Reading a nanobody interface with a bacterial DUF4442 protein

An alanine on a helix of the target, a bacterial DUF4442 domain-containing protein, was the most distinctive residue of this binding site. Its side chain is only a methyl group, yet both the framework and the binding loops (CDRs) of a 113-residue nanobody gathered around it.

Target sequence: MVQVPMIGYLAPKVIELNEHRCEILIPLRRRSRNHLSSMYFGALCVGADCAGGLIAFEEAARSEIPVSIVFKSIRGDFLKRPEADVHFVCEDGKKTRTLIELAVASGERKEQAVEILAYTTNPNKEIVARFELMLSVKARKKS

Starting nanobody: DVQLVESGGGLVQPGGSLRLSCAASESIAGIQIMAWYRQGPGEQRELVAVINKRLDTYYADSVKGRFTISRDNAKNMVYLLMSNLRPEDTAVYYCNRGKDAPWGQGTQVTVSS

All structures and binding effects here were computed and would need confirming by experiment. Numbering runs sequentially along each chain and follows no antibody scheme.

That alanine was target Ala105, surrounded by binder Ile33, Tyr37, Leu47 and Val50. One helical turn earlier, target Glu101 accepted hydrogen bonds from binder Gln32 and Asn52. Each mutant was made from, and compared with, the working design, meaning the best one so far.

For the D100Y mutant, the interface was predicted to bind better. Asp100, in the binder's CDR3, had no lasting contact, whereas tyrosine lay against target Gly107, Ala139, Arg140 and Lys141. Covering this surface with a ring probably outweighed the loss of binder Gln32's hydrogen bond to target Glu101. The change entered the working design.

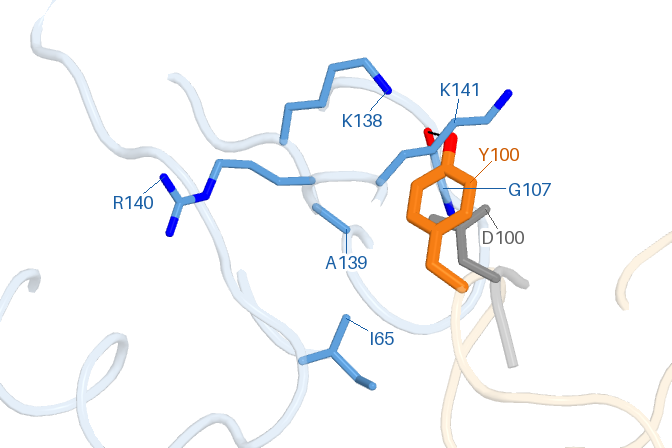
D100Y, with the old side chain gray, the new one orange, and target residues, including Gly107 and Lys138 to Lys141, blue. Here and below, any dashes link polar atoms that lie close in one sampled model; the text goes by what most predictions agree on, which may be fewer bonds.

Binding of the K99W mutant was computed to be far weaker than that of the working design. Binder Lys99 had rested against target Ser106 and Gly107, with a backbone-to-backbone hydrogen bond to Val104. The mutant could not be placed reliably, so a poor fit of the bulky indole was only a guess. Lysine stayed.

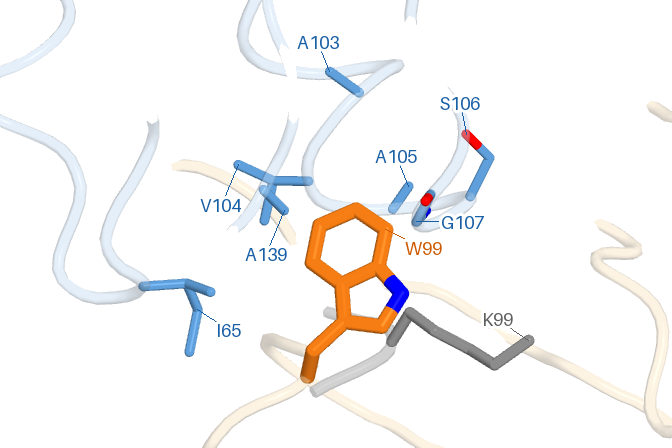
K99W laid onto the earlier pose, beside target Ala103 to Gly107.

When R54Y was introduced into CDR2, predicted binding stayed about the same. Binder Arg54 had formed a salt bridge with target Glu19 but also leaned against the like-charged target Arg97. Tyrosine still touched that arginine while shedding both attraction and repulsion, which may have cancelled out. Binder Gln32 also regained its bond to target Glu101. The change was not adopted.

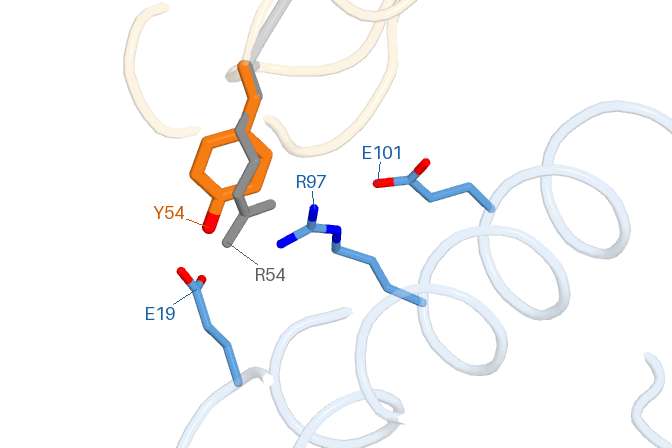
R54Y with target Glu19, Arg97 and Glu101.

I33L was flagged for a large predicted loss of affinity. In CDR1, leucine touched target Glu101, Val104 and Ala105 just as isoleucine had, so the contacts did not explain the result. Possibly isoleucine's branch near the backbone fitted the helix more closely. Ile33 was retained.

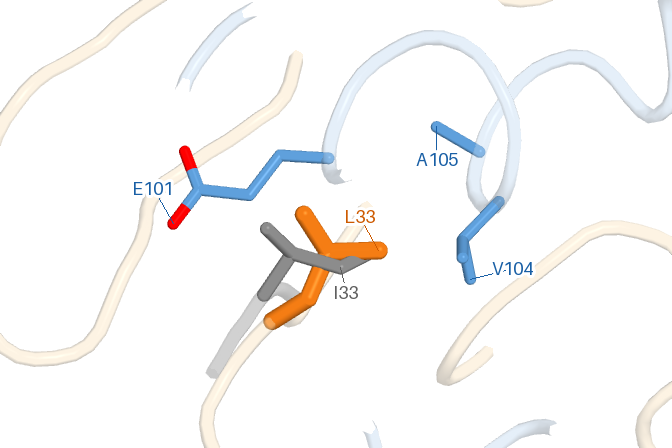
I33L with target Glu101, Val104 and Ala105.

By the prediction, Y100T likely diminished binding. The short threonine reached only target Ile65, abandoning the patch the ring had covered, and binder Lys99 lost its backbone bond to target Val104. New hydrogen bonds from binder Gln32 and Tyr58 apparently did not compensate, and Tyr100 stayed.

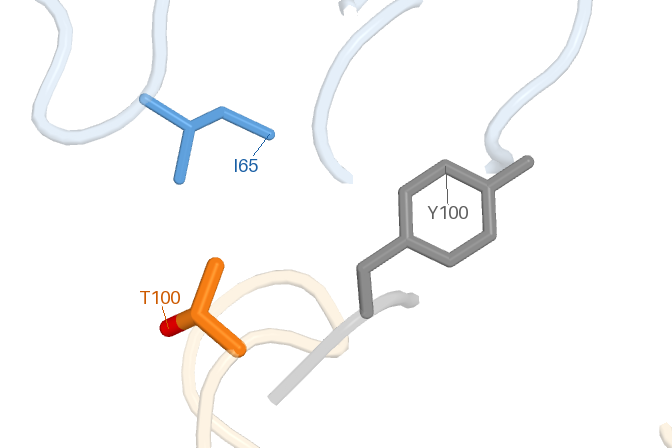
Y100T near target Ile65, with the old binder laid onto the new pose.

Under R97I, modelled affinity moved sharply downward. The binder's own Arg97, in CDR3, had formed a salt bridge with target Glu64, while the shorter, uncharged isoleucine found no stable partner. Binder Lys99 and Tyr100 also slipped off target Gly107, suggesting that the bridge helped position the loop. The change was dropped.

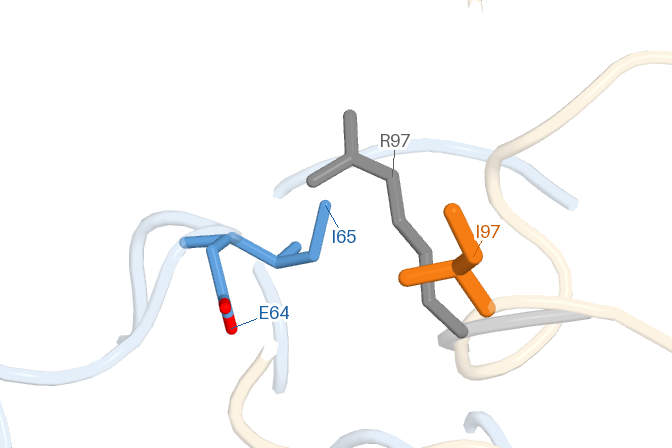
R97I with target Glu64 and Ile65.

For the R54P mutant, the interface was predicted to bind far worse. Proline lost the bridge to target Glu19 and only grazed target Arg97. Since tyrosine had given up that bridge without net cost, the likelier causes were reduced packing or proline's constraint on the CDR2 backbone. The mutant was discarded.

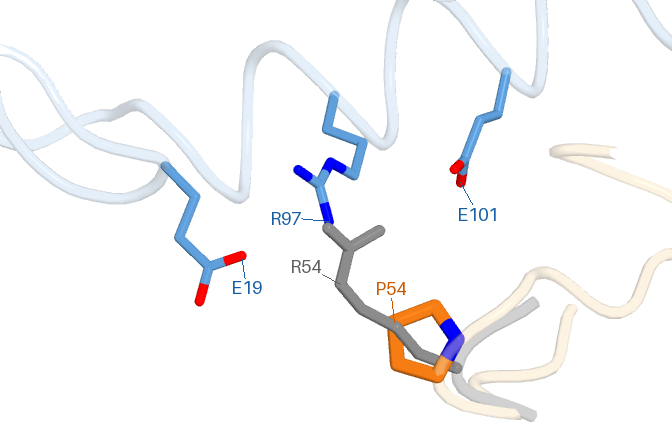
R54P with target Glu19, Arg97 and Glu101.

Binding of I33L+R54Y+K99E was computed to be far weaker than that of the working design. Binder Leu33 and Val50 lost touch with target Ala105, and Tyr54 lacked the bridge to target Glu19. Binder Glu99 still bonded through its backbone to target Val104, and now to Ala105 too. I33L, costly alone, was the natural suspect, although the glutamate's share could not be separated. None was kept.

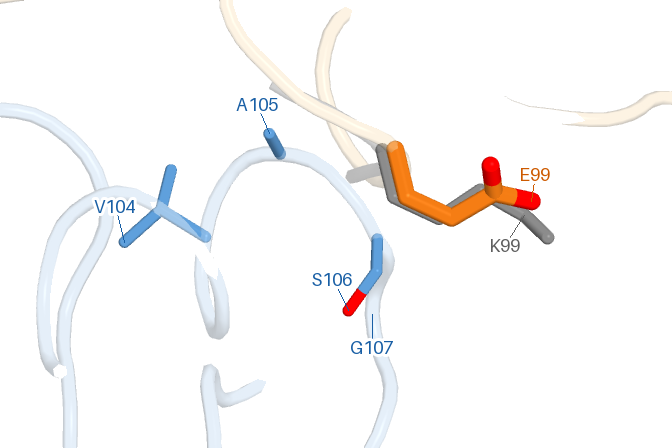
K99E beside target Val104 to Gly107.

When K53R+R54Y+K99Y was introduced, predicted binding improved. Binder Arg53 brushed target Arg62, where lysine had made no lasting contact. Tyr54 hydrogen-bonded to target Glu19 and lay against target Arg97, while Tyr99 preserved lysine's backbone bond and packing. Elsewhere, binder Gln32 and Tyr58 gained hydrogen bonds to target Ser63 and Thr98, respectively. No single change could be credited, and all three entered the working design.

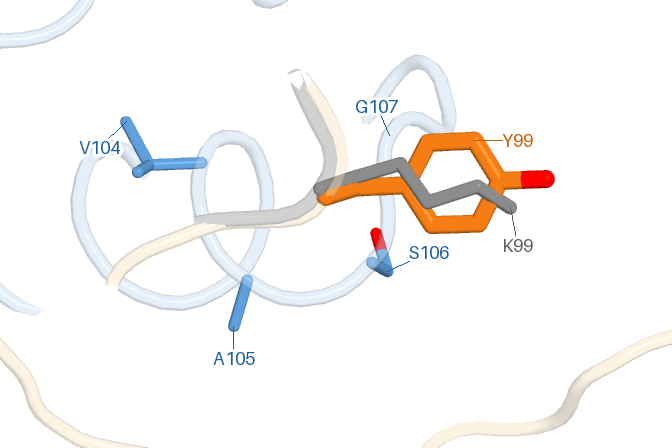
K99Y beside target Val104 to Gly107.

I31A registered as roughly neutral for predicted affinity. Isoleucine and alanine at this CDR1 position both merely skimmed target Glu64, so there was probably little to lose. Binder Gln32 gained a bond to that glutamate's backbone without evident benefit, and Ile31 stayed.

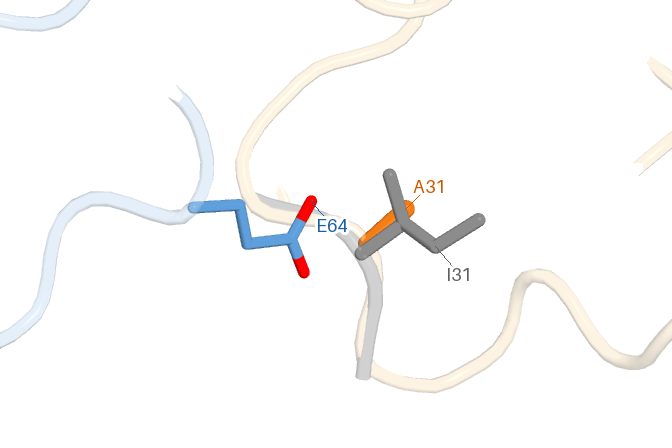
I31A near target Glu64.

By the prediction, Y54E+Y99E+Y100M likely diminished binding greatly. Binder Glu54 traded the hydrogen bond to target Glu19 for a salt bridge with target Arg97, but sat near the like-charged Glu101. In CDR3, Glu99 lost the backbone bond to target Val104, and Met100 left the ring's patch for target Ile65. Repulsion and a loosened CDR3 may both have contributed. The tyrosines stayed.

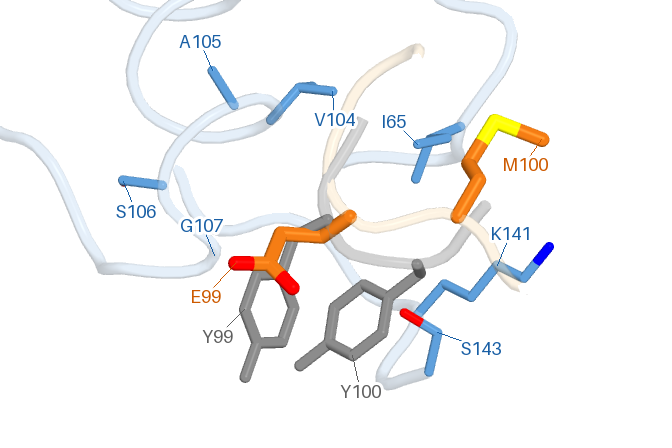
Y100M and Y99E near target Ile65, Val104 to Gly107 and Lys141, with the old binder laid onto the new pose.

Under Q32H+Y58Q+Y100W, computed affinity moved downward. Binder His32 bonded to target Glu101 instead of Ser63. In CDR2, Gln58 still touched target Leu102 but lost tyrosine's bond and packing with Thr98. Binder Trp100 covered the same patch as tyrosine, exchanging a hydrogen bond that had formed with target Lys138 for one to the Ala139 backbone. The loss could not be pinned on one change, and none was kept.

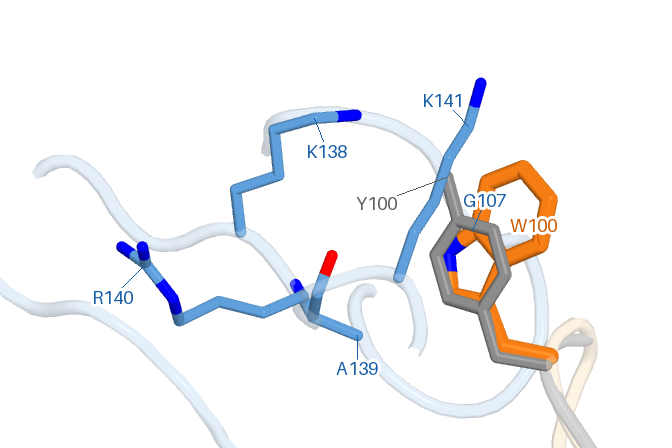
Y100W with target Gly107 and Lys138 to Lys141.

For the Q32Y mutant, the interface was predicted to bind better. Binder Gln32 had reached only target Ser63 and Glu101. Tyrosine swapped the hydrogen bond to Ser63 for one to target Glu59 and extended its packing to Glu59, Arg62, Ile100 and Val104. A broad ring with a polar tip seemed to suit this mixture of charged and nonpolar neighbors. The change joined the working design.

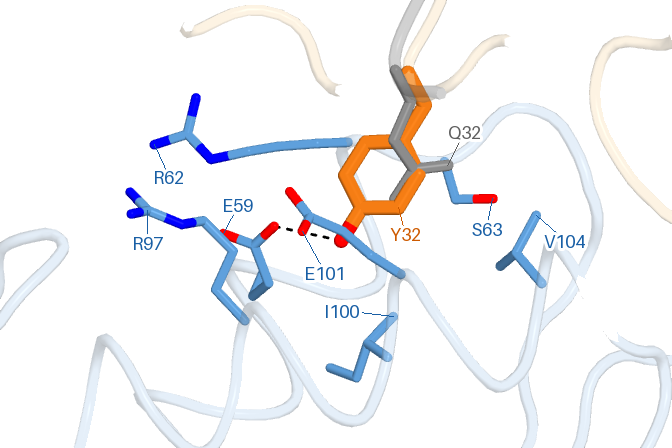
Q32Y among target Glu59, Arg62, Ser63, Ile100, Glu101 and Val104.

Binding of the I33F mutant was modelled as far weaker than that of the working design. Phenylalanine met the same helix residues as isoleucine, but neighboring binder Tyr32 lost contact with target Glu59, Ser63 and Ile100. The larger side chain may have levered CDR1 out of place. Ile33 stayed.

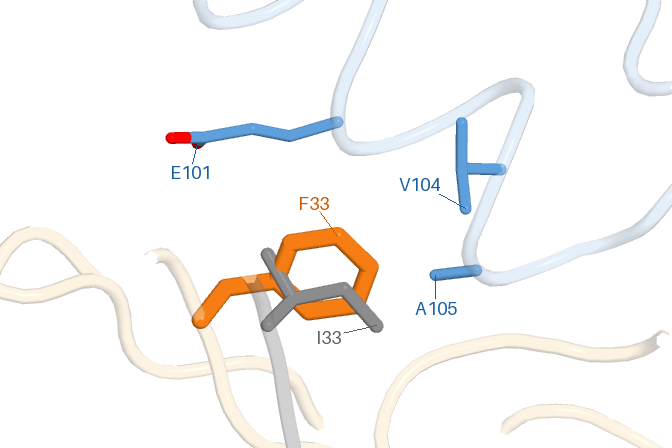
I33F with target Glu101, Val104 and Ala105.

When R97G was introduced into the binder, predicted binding weakened greatly. Glycine has no side chain to bridge to target Glu64, and it may also have slackened CDR3. No trustworthy bound arrangement emerged to check this, but the result echoed R97I. Arginine was retained.

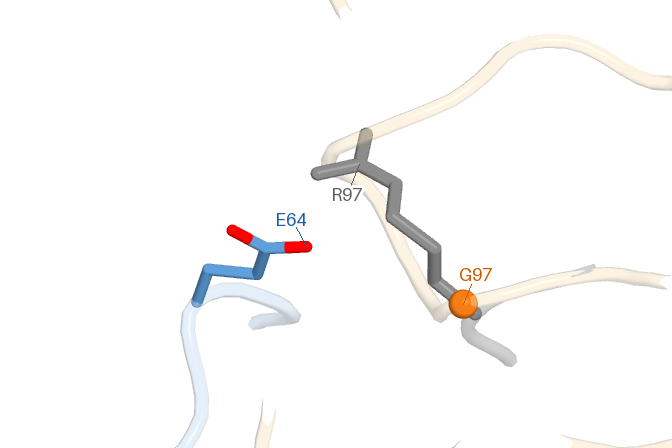
R97G laid onto the earlier pose, near target Glu64.

Y32R+I33Y+Y100Q was flagged for a large predicted loss of affinity. It replaced the binder rings facing target Glu59 and Ala139, along with the isoleucine against target Ala105. The mutant's placement was too uncertain to reveal new contacts or apportion the loss, and it was discarded.

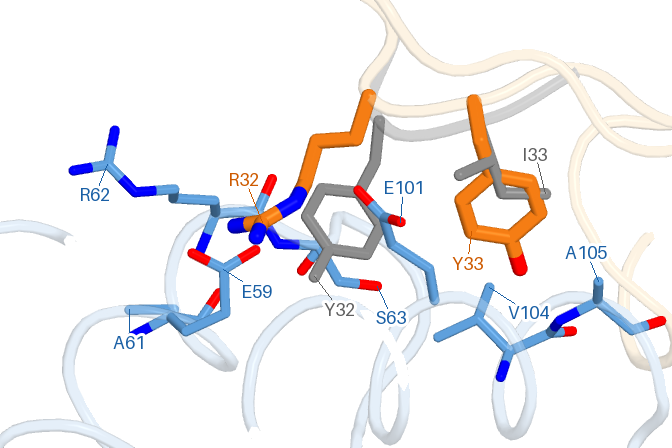
Y32R and I33Y laid onto the earlier pose, near target Glu59, Arg62, Ser63, Glu101, Val104 and Ala105.

By the prediction, Y32Q+I33L+R53K likely diminished binding by a wide margin. Binder Gln32 offered only a hydrogen bond to target Glu101 in place of the ring's broad contact, while Leu33 kept isoleucine's partners. Binder Arg53 had by now formed a salt bridge with target Glu59, despite the nearby positive Arg62, and lysine did not sustain it. Earlier single mutants argued against the first two changes, but the third was never isolated. None was kept.

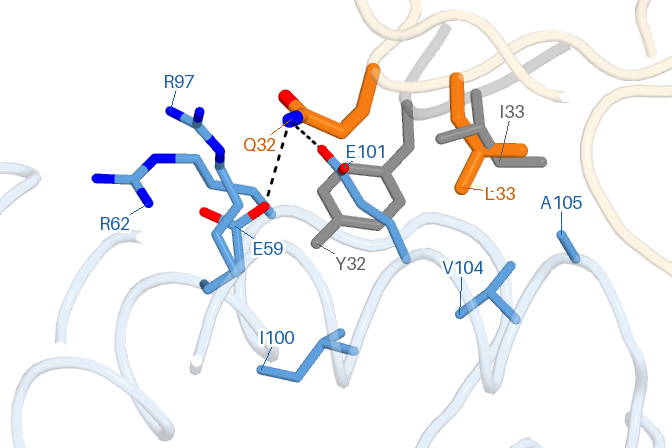
Y32Q and I33L with target Glu59, Arg62, Ile100, Glu101, Val104 and Ala105.

The best design overall therefore carried Q32Y+K53R+R54Y+K99Y+D100Y. It was predicted to bind far better than the starting nanobody, with a confidently modelled interface.

Final sequence: DVQLVESGGGLVQPGGSLRLSCAASESIAGIYIMAWYRQGPGEQRELVAVINRYLDTYYADSVKGRFTISRDNAKNMVYLLMSNLRPEDTAVYYCNRGYYAPWGQGTQVTVSS

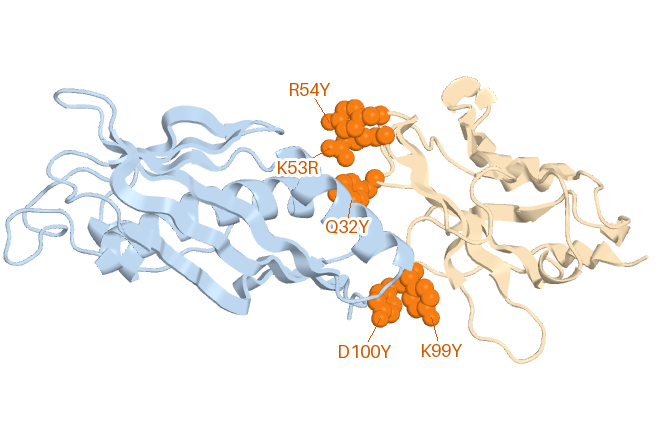
The final complex, with the target pale blue, the binder pale orange and side chains that differ from the start as orange spheres.

The predictions favored a close fit around target Ala105, with isoleucine at binder position 33 alongside Tyr37, Leu47 and Val50, three residues that were never varied. Flanking this core, they favored tyrosine at 32, reaching from target Glu59 to Val104, and tyrosine at 100, covering target Gly107 and Ala139 to Lys141. They also favored arginine at binder 97, paired with target Glu64. Single changes supported the choices at 32, 33, 97 and 100.

Support for binder Arg53, Tyr54, Tyr58 and Tyr99 came only from combinations. The first three supplied polar partners for target Glu59, Glu19 and Thr98, while position 99 held target Val104 through its backbone. The predictions argued against leucine or phenylalanine at binder 33, proline at 54, loss of arginine at 97, tryptophan at 99 and threonine at 100, and, less certainly, against glutamate at 54 or 99.